The surface this minibinder covers is a largely helical face of the DUF2513 domain-containing protein from Dialister, mixing hydrophobic and charged side chains. All structures and outcomes here are computed, and none has been checked by experiment.

Target sequence: MKRNLDLMRDILLFVENSDKPLLLESDMASLCPSQSELAYNVYLLVDAGFLDAEKILRLGSIVEPLPSYRIYHLTSLGCDYLDSVRSQSVWEQTKNKLKESGTGATLQVISEIASGIILSLVESHLPR

Starting binder: MLSREELRELLRAAFKLGSVKNPGLRSESQEKSLERIIKFVDEEKFRKFVEAVKEGDEEKFEEDLDELVEDFREGMREAREEQ

Modelled complex:
Amino acid sequence: MKRNLDLMRDILLFVENSDKPLLLESDMASLCPSQSELAYNVYLLVDAGFLDAEKILRLGSIVEPLPSYRIYHLTSLGCDYLDSVRSQSVWEQTKNKLKESGTGATLQVISEIASGIILSLVESHLPR
Amino acid sequence: MLSREELRELLRAAFKLGSVKNPGLRSESQEKSLERIIKFVDEEKFRKFVEAVKEGDEEKFEEDLDELVEDFREGMREAREEQ
Repeated sequence: MKRNLDLMRDILLFVENSDKPLLLESDMASLCPSQSELAYNVYLLVDAGFLDAEKILRLGSIVEPLPSYRIYHLTSLGCDYLDSVRSQSVWEQTKNKLKESGTGATLQVISEIASGIILSLVESHLPR
Repeated sequence: MLSREELRELLRAAFKLGSVKNPGLRSESQEKSLERIIKFVDEEKFRKFVEAVKEGDEEKFEEDLDELVEDFREGMREAREEQ
């Protein structure tokens, strides 16, 4: 199963905008019709340190292939990543640069690419 | 054309980058761009913003950011009028 960068961004946005004190993966079912794909990308975000979450043990299923999480909020790292990729135009340009490279990148490298695009856009609005 | 909200979103990210030294992946070109962006606003207001980021004071951070955004927008308007 491959990571889905768009879904990861959508999850972070969903968590940031939630008024609930905690979220379950089922609360985010509208983001992705595949429950297993949603669970995998939540797992990757927790593993990256972007979500403050608690693993649910022995709940839900005896044969779950992926852990399930109680999600509380974004971590500081998660907030910083989302800041870099929040803009739709920046995100689209970031994805285009990733396609041109033809290789996968860490989330940190993706964030640095997005940040570079942000700086270029802001600078283009400066005189001279 | 950037709306005020779009500009604020981009400036939030840009000014936060400038508030901490990043030993990581920024190129020399990106550092020059960042320096130019920061110098476009009032130095004292930017320093206040940097302090709010370091303290983790979210309300002060948002207020100081709004001041920087207005500085940036005013500078853009002034540059247009000189043409």

Each mutant is built on the running best and compared with it, and its mutations are kept only if it is predicted to bind better. Residues belong to the binder unless marked as the target's.

## Mutant 1

Problem: What follows from histidine in place of loop residue Leu25 and arginine in place of Glu58 in helix 4?

Solution: The mutant is predicted to bind better and becomes the running best. His25 lies against target Glu112, as leucine did. Arg58 grazes target Glu16, a charge that may suit it better than it suited glutamate, and Leu17 gains contact with target Ser115. Neither mutation can be credited alone.

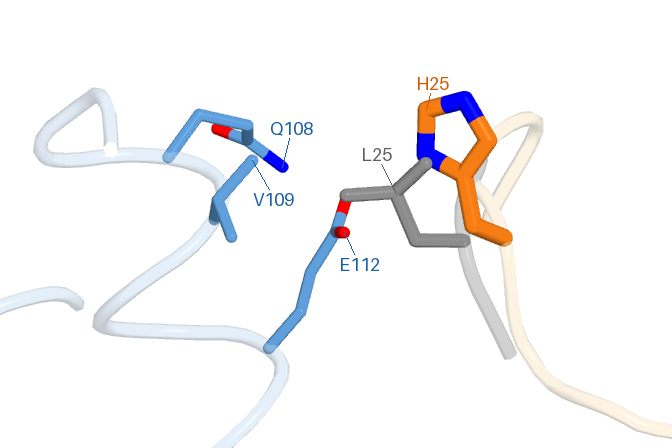
Histidine in place of Leu25 near target Gln108, Val109 and Glu112, with the old side chain gray, the new one orange and the target's residues blue. Each close-up shows one of several predicted models, with close polar atoms joined by dashes; the text goes by what most predictions agree on, which may be fewer bonds.

## Mutant 2

Problem: How does the binder fare with aspartate in place of Glu9 (helix 1), lysine in place of Val20 and leucine in place of His25 (both in a loop), and alanine in place of Ser33 (helix 2)?

Solution: The set is predicted to be helpful, giving a new running best. Lys20 forms a salt bridge with target Asp80, where valine had no lasting contact, a plausible source of the gain. Asp9 stays against target Arg86, and the restored Leu25 against target Glu112. Ala33 trades a hydrogen bond to target Glu123 for simple packing, while Leu11 loosens from target Val122.

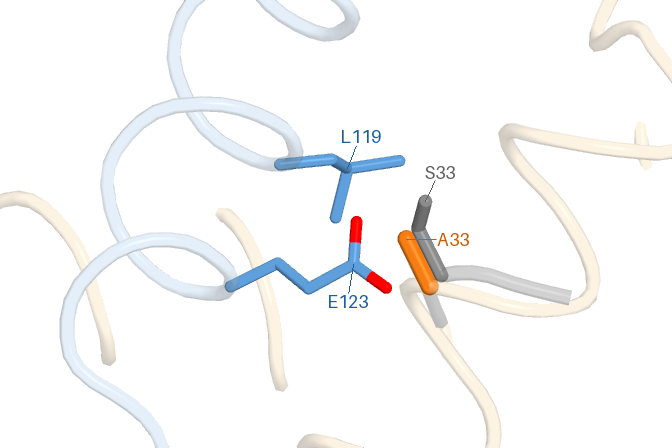
Alanine in place of Ser33, near target Leu119 and Glu123.

## Mutant 3

Problem: What comes of alanine in place of both Leu2 and Arg58, arginine in place of Lys16, and leucine in place of Phe40?

Solution: Predicted binding is much worse. No reliable complex emerges, so only the old contacts offer clues. Loop residue Leu2 meets target His125, Phe40 in helix 2 covers target Leu126 and Pro127, and Arg58 pairs with target Glu16. Smaller side chains could weaken any of these.

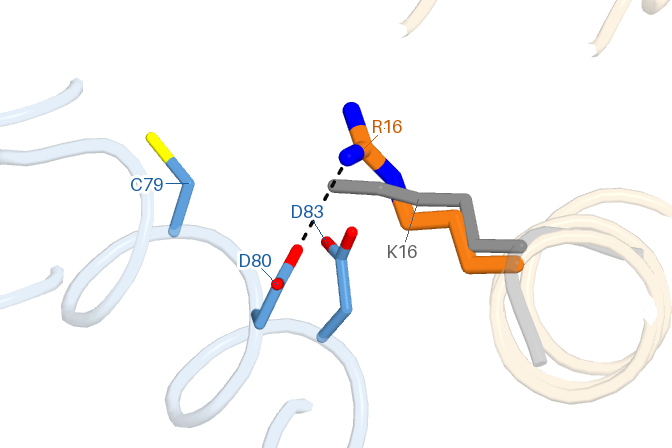
Arginine in place of Lys16, near target Cys79, Asp80 and Asp83.

## Mutant 4

Problem: What about glutamate in place of Arg12, leucine in place of Ala14 and arginine in place of Lys16, all in helix 1, plus phenylalanine in place of loop residue Arg26?

Solution: These are predicted to be very harmful, and the binder's position becomes uncertain. Glu12 may repel target Asp83, and Leu14 may crowd target Ile118 and Leu119. Arginine keeps the charge with which Lys16 bridges to target Asp80 and Asp83, though its shape differs.

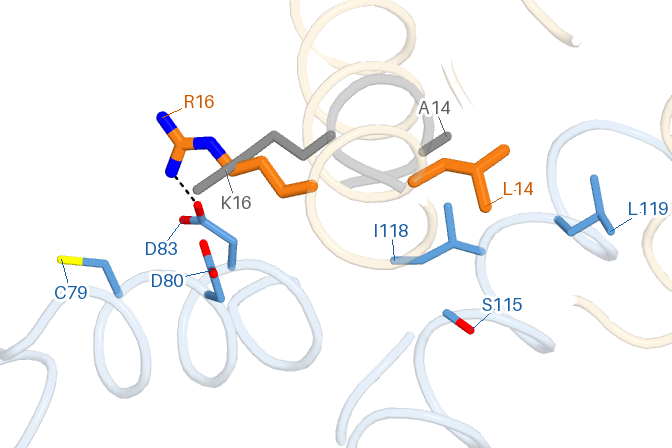
Arginine in place of Lys16 and leucine in place of Ala14, near target Asp80, Asp83, Ile118 and Leu119.

## Mutant 5

Problem: What is the effect of leucine in place of Phe46 (helix 3) and glutamine in place of Phe61 (helix 4)?

Solution: This mutant is predicted to bind worse. Neither position holds a steady target contact before or after, so the cause is unclear. Altered packing within the binder might explain why Leu34 leaves target Leu119, while Arg36 gains packing against target Glu123.

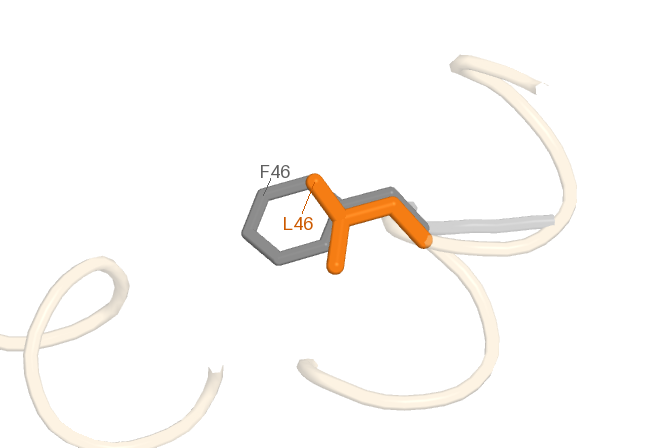
Leucine in place of Phe46, with no target residue close enough to draw.

## Mutant 6

Problem: How do lysine in place of Arg12, isoleucine in place of both Leu17 and Arg26, and arginine in place of Gln30 work out?

Solution: Together they are predicted to be strongly harmful. The contacts hardly explain it: Lys12 gains a salt bridge with target Asp83, Ile17 keeps target Ser115 and Leu119, and Arg30 in helix 2 hydrogen-bonds to the backbone of target Glu112. However, Leu25 loses that glutamate, and position 26 its faint touch on target Leu119.

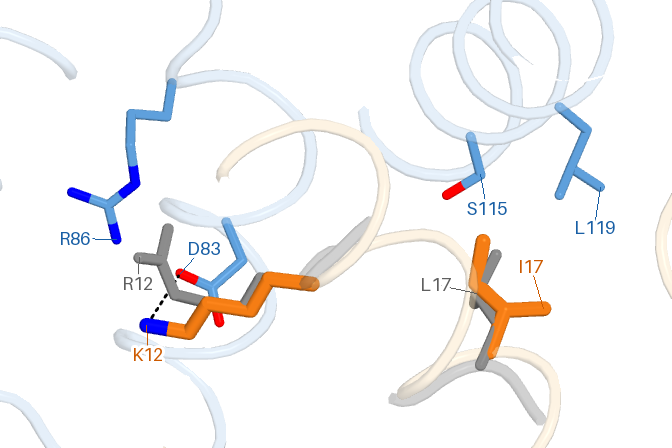
Lysine in place of Arg12 and isoleucine in place of Leu17, near target Asp83, Arg86, Ser115 and Leu119.

## Mutant 7

Problem: What happens with glutamate in place of Arg47 (helix 3) and glutamine in place of Phe61?

Solution: The pair is predicted to be harmless, with no gain to carry forward. Both positions stay off the interface, and Arg58 picks up target Cys79. Since Gln61 is tolerated here, Leu46, alone or in combination, is the likelier problem in mutant 5.

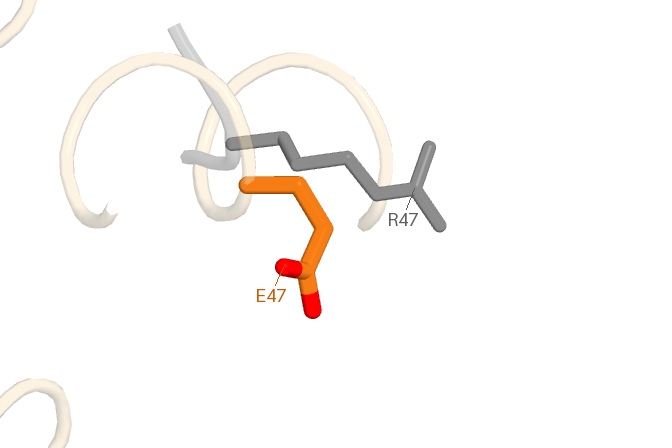
Glutamate in place of Arg47, with no target residue in drawing range.

## Mutant 8

Problem: How does the binder respond to tryptophan in place of Leu10, valine in place of Leu17, alanine in place of Arg26 and glutamine in place of Ile37?

Solution: It is predicted to bind far worse, and cannot be placed with confidence. Leu10 in helix 1 fits against target Ile118, Leu121 and Val122, where tryptophan may be too large. Polar glutamine probably suits target Leu119 and Val122 less than Ile37 of helix 2 does.

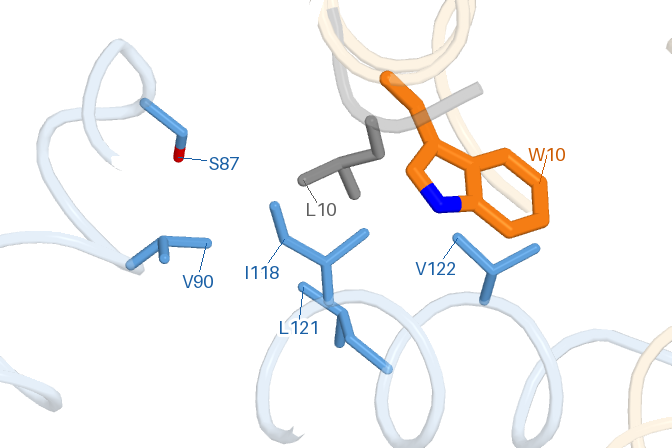
Tryptophan in place of Leu10, overlaid on the earlier pose near target Ile118, Leu121 and Val122.

## Mutant 9

Problem: What results from phenylalanine in place of Leu2, methionine in place of Leu10, histidine in place of Arg12 and asparagine in place of Ala14?

Solution: Predicted binding is again much worse, with no dependable pose. Methionine is hydrophobic but may not reproduce leucine's branched fit, and Asn14 would bring a polar group near target Ile118 and Leu119.

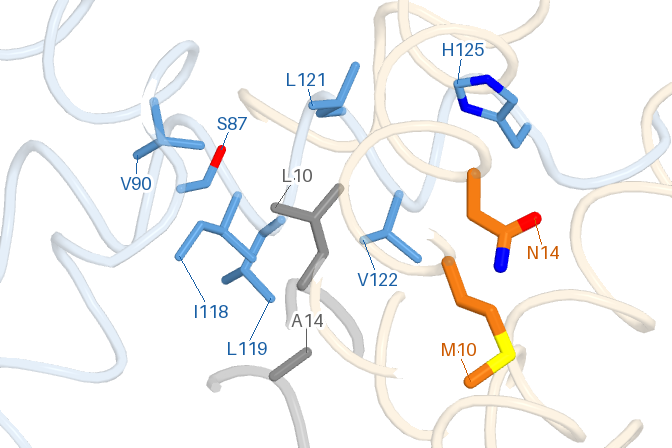
Methionine in place of Leu10 and asparagine in place of Ala14, overlaid on the earlier pose near target Ile118, Leu119 and Val122.

## Mutant 10

Problem: What of aspartate in place of both Leu10 and Arg26, glutamine in place of Arg12, and histidine in place of Lys20?

Solution: The combination is predicted to be very harmful, leaving no convincing complex. Asp10 would put a charge against the target's hydrophobic patch, and mostly neutral histidine is unlikely to keep Lys20's salt bridge with target Asp80.

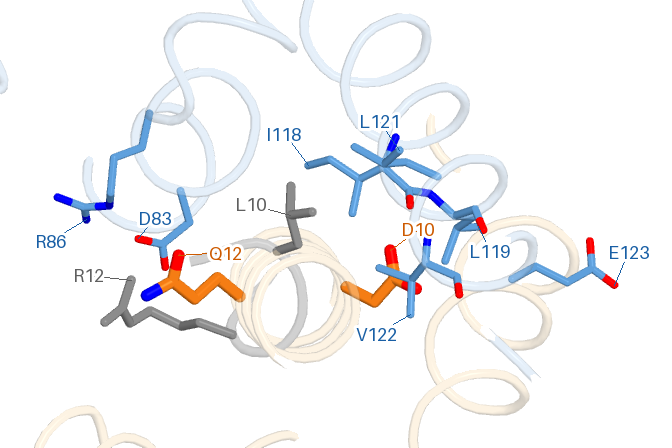
Aspartate in place of Leu10 and glutamine in place of Arg12, overlaid on the earlier pose near target Asp83, Arg86, Ile118 and Val122.

## Mutant 11

Problem: How do glutamate in place of Asp9 and methionine in place of Phe40 affect the binder?

Solution: It is predicted to bind much worse. The pose shifts, and Met40 holds target Leu126 but loses Pro127. Glu9 still meets target Arg86, so suspicion falls on the missing aromatic ring, which packs well on proline, though glutamate is not cleared.

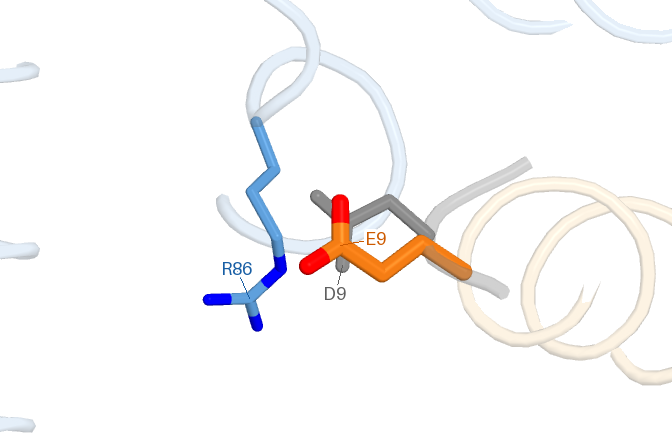
Glutamate in place of Asp9, near target Arg86.

## Mutant 12

Problem: What do phenylalanine in place of Ala13 and tyrosine in place of Lys16 do in helix 1?

Solution: They are predicted to be highly harmful. Phe13 reaches beyond alanine's partner, target Ile118, to target Asp83, Ser84 and Ser115. Yet Tyr16 forfeits the salt bridges and only brushes target Asp80, while Leu10 loses target Val122 and Arg12 loses target Asp83. Added bulk apparently cannot replace charge pairing and close fit.

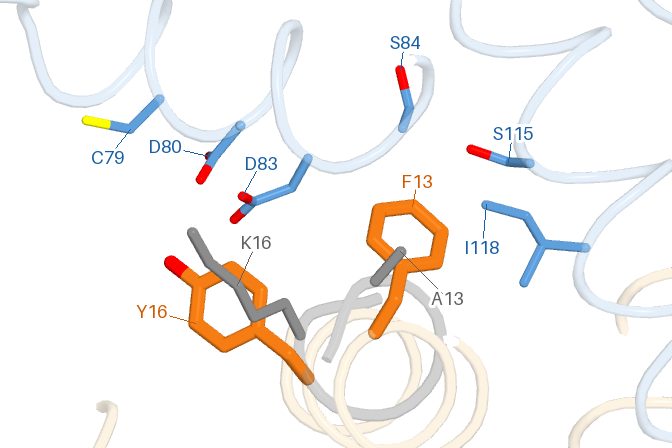
Phenylalanine in place of Ala13 and tyrosine in place of Lys16, near target Asp80, Asp83, Ser115 and Ile118.

## Mutant 13

Problem: What follows from alanine in place of Gln30 and glutamine in place of Phe61?

Solution: These mutations are predicted to be harmless, and are not kept. Gln30 only skims target Gly116 and Leu119, so alanine gives up little. Arg26 gains a salt bridge with target Glu112 as Arg58 loses its own with target Glu16, perhaps an even trade.

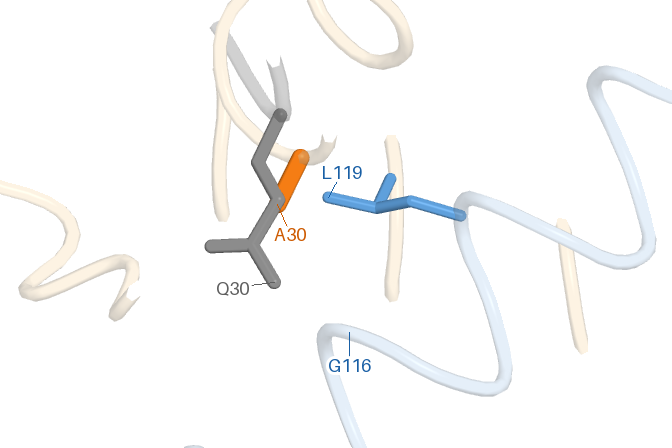
Alanine in place of Gln30, near target Gly116 and Leu119.

## Mutant 14

Problem: What about phenylalanine in place of Leu2, lysine in place of Leu10, asparagine in place of Leu11 and methionine in place of Lys16?

Solution: Far worse binding is predicted, without a trustworthy pose. Helix 1 would present polar side chains near target Val122 and an uncharged one to target Asp80 and Asp83, a likely mismatch in both places.

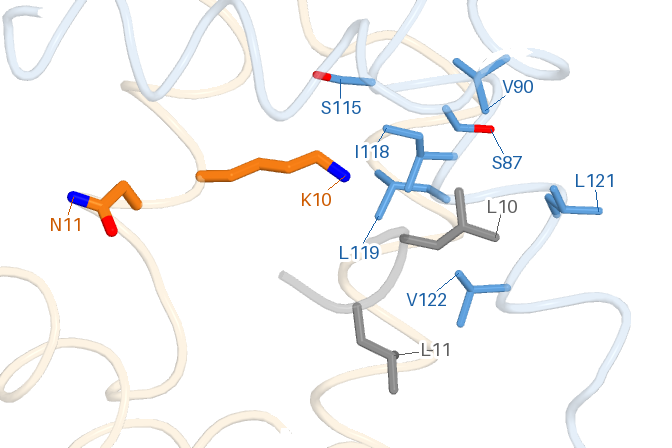
Lysine in place of Leu10 and asparagine in place of Leu11, overlaid on the earlier pose near target Ile118, Leu121 and Val122.

## Mutant 15

Problem: What is the result of glycine in place of loop residue Lys21 and arginine in place of Lys54 in helix 3?

Solution: Predicted binding is about the same, so the running best stands. Neither position engages the target steadily in either form, which probably explains the tolerance.

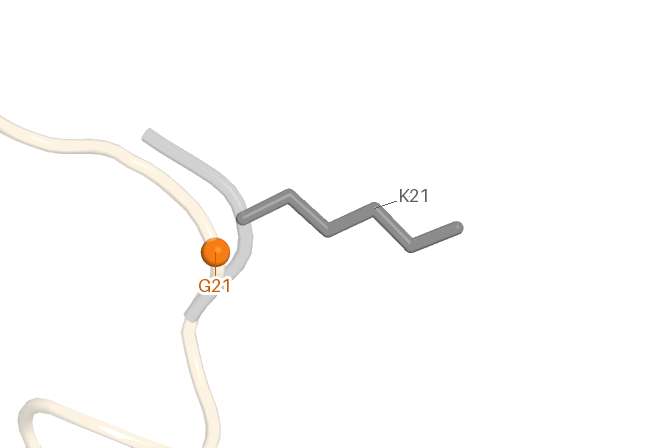
Glycine in place of Lys21, with no target residue near enough to show.

## Mutant 16

Problem: How does helix 2 take glutamate in place of Ala33 and leucine in place of Phe40?

Solution: The pair is predicted to be very harmful, and no clear binding mode remains. Glu33 would face a like charge in target Glu123, while Leu40 lacks the ring that covers target Leu126 and Pro127. Either could be responsible.

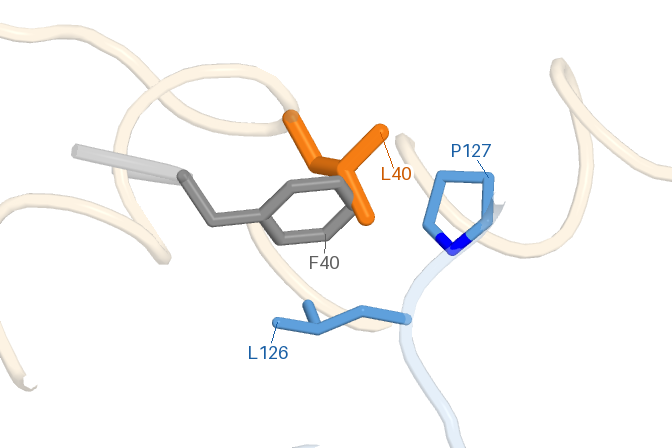
Leucine in place of Phe40, overlaid on the earlier pose near target Leu126 and Pro127.

## Mutant 17

Problem: What comes of tryptophan in place of Leu2, arginine in place of Leu17, glutamate in place of Gln30 and asparagine in place of Ala33?

Solution: The mutant is predicted to bind much worse, with its placement unresolved. Arg17 in helix 1 and Glu30 would both bring charge near target Leu119, which probably prefers hydrophobic neighbors.

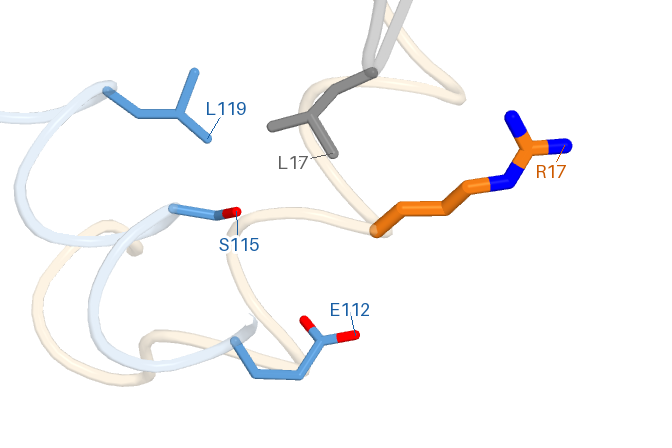
Arginine in place of Leu17, overlaid on the earlier pose near target Glu112, Ser115 and Leu119.

## Mutant 18

Problem: What happens with methionine in place of Leu11, glutamine in place of Arg12, leucine in place of Ala33 and alanine in place of Phe40?

Solution: Severe harm is predicted, and no reliable complex forms in the model. Ala40 is probably too short to cover target Leu126 and Pro127, while Leu33 may crowd target Glu123.

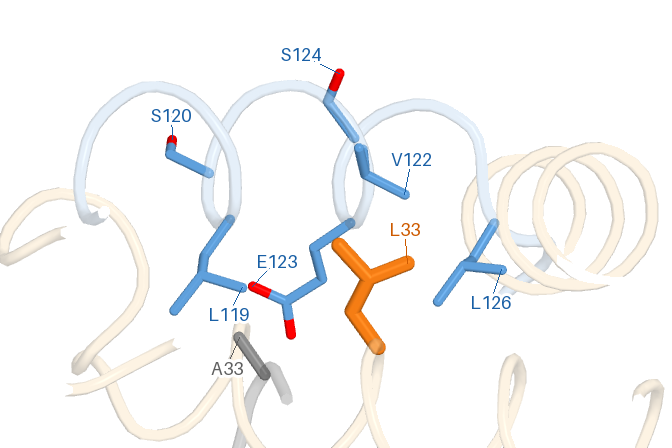
Leucine in place of Ala33, overlaid on the earlier pose near target Leu119, Val122, Glu123 and Leu126.

## Mutant 19

Problem: How does the binder fare with arginine in place of Leu2, phenylalanine in place of Leu11, methionine in place of Arg58 and tyrosine in place of Met76?

Solution: It is predicted to bind far worse, with no settled pose. Leu2 and Met76 of helix 4 both rest on target His125, where larger, more polar replacements may fit poorly. Met58 cannot form a salt bridge with target Glu16.

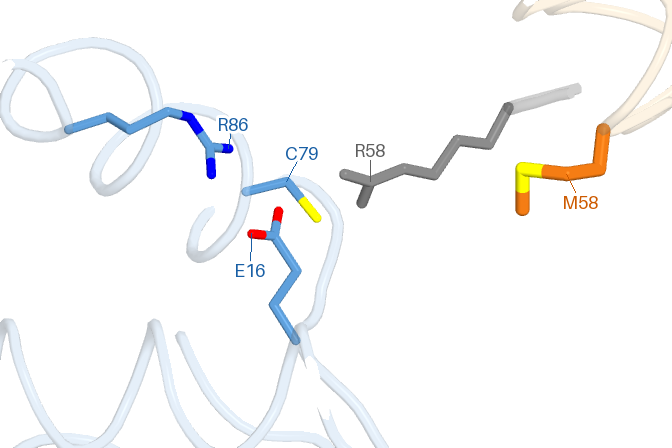
Methionine in place of Arg58, overlaid on the earlier pose near target Glu16, Cys79 and Arg86.

## What the target wants

Mutant 2 is the overall best, with a confidently modelled interface, and is predicted to bind far better than the starting design. It carries Asp9, Lys20, Ala33 and Arg58.

Final binder: MLSREELRDLLRAAFKLGSKKNPGLRSESQEKALERIIKFVDEEKFRKFVEAVKEGDREKFEEDLDELVEDFREGMREAREEQ

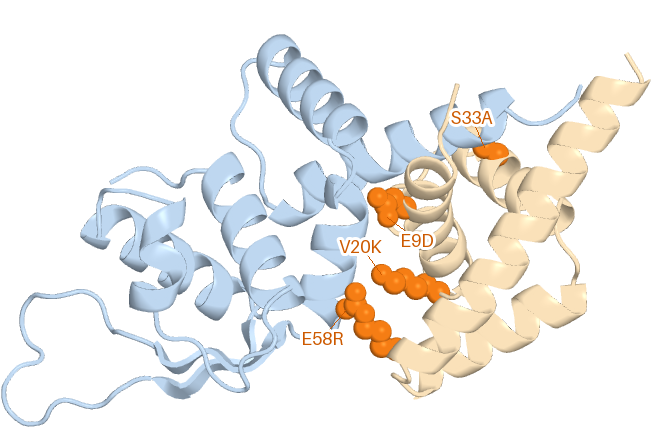
The final complex, with the target pale blue, the binder pale orange and the side chains that differ from the start as orange spheres.

Because the mutations came in groups, preferences at single positions are inferences. The predictions favor aliphatic side chains at Leu10, Leu17, Leu34 and Ile37 against target Ile118, Leu119, Leu121 and Val122, with small residues at 13, 14 and 33. They favor the ring of Phe40 over target Leu126 and Pro127, supported by Phe72 nearby, and Leu2 and Met76 on target His125.

Around this hydrophobic center, they favor positive charge facing the target's acids: Lys16 and Lys20 for Asp80, Lys16 and Arg12 for Asp83, Arg36 for Glu123, and Arg58 for Glu16. Positions 21, 47, 54 and 61 appear tolerant. The predictions argue against charge or extra bulk on the hydrophobic patch, acids facing acids, and giving up Lys16 or Phe40.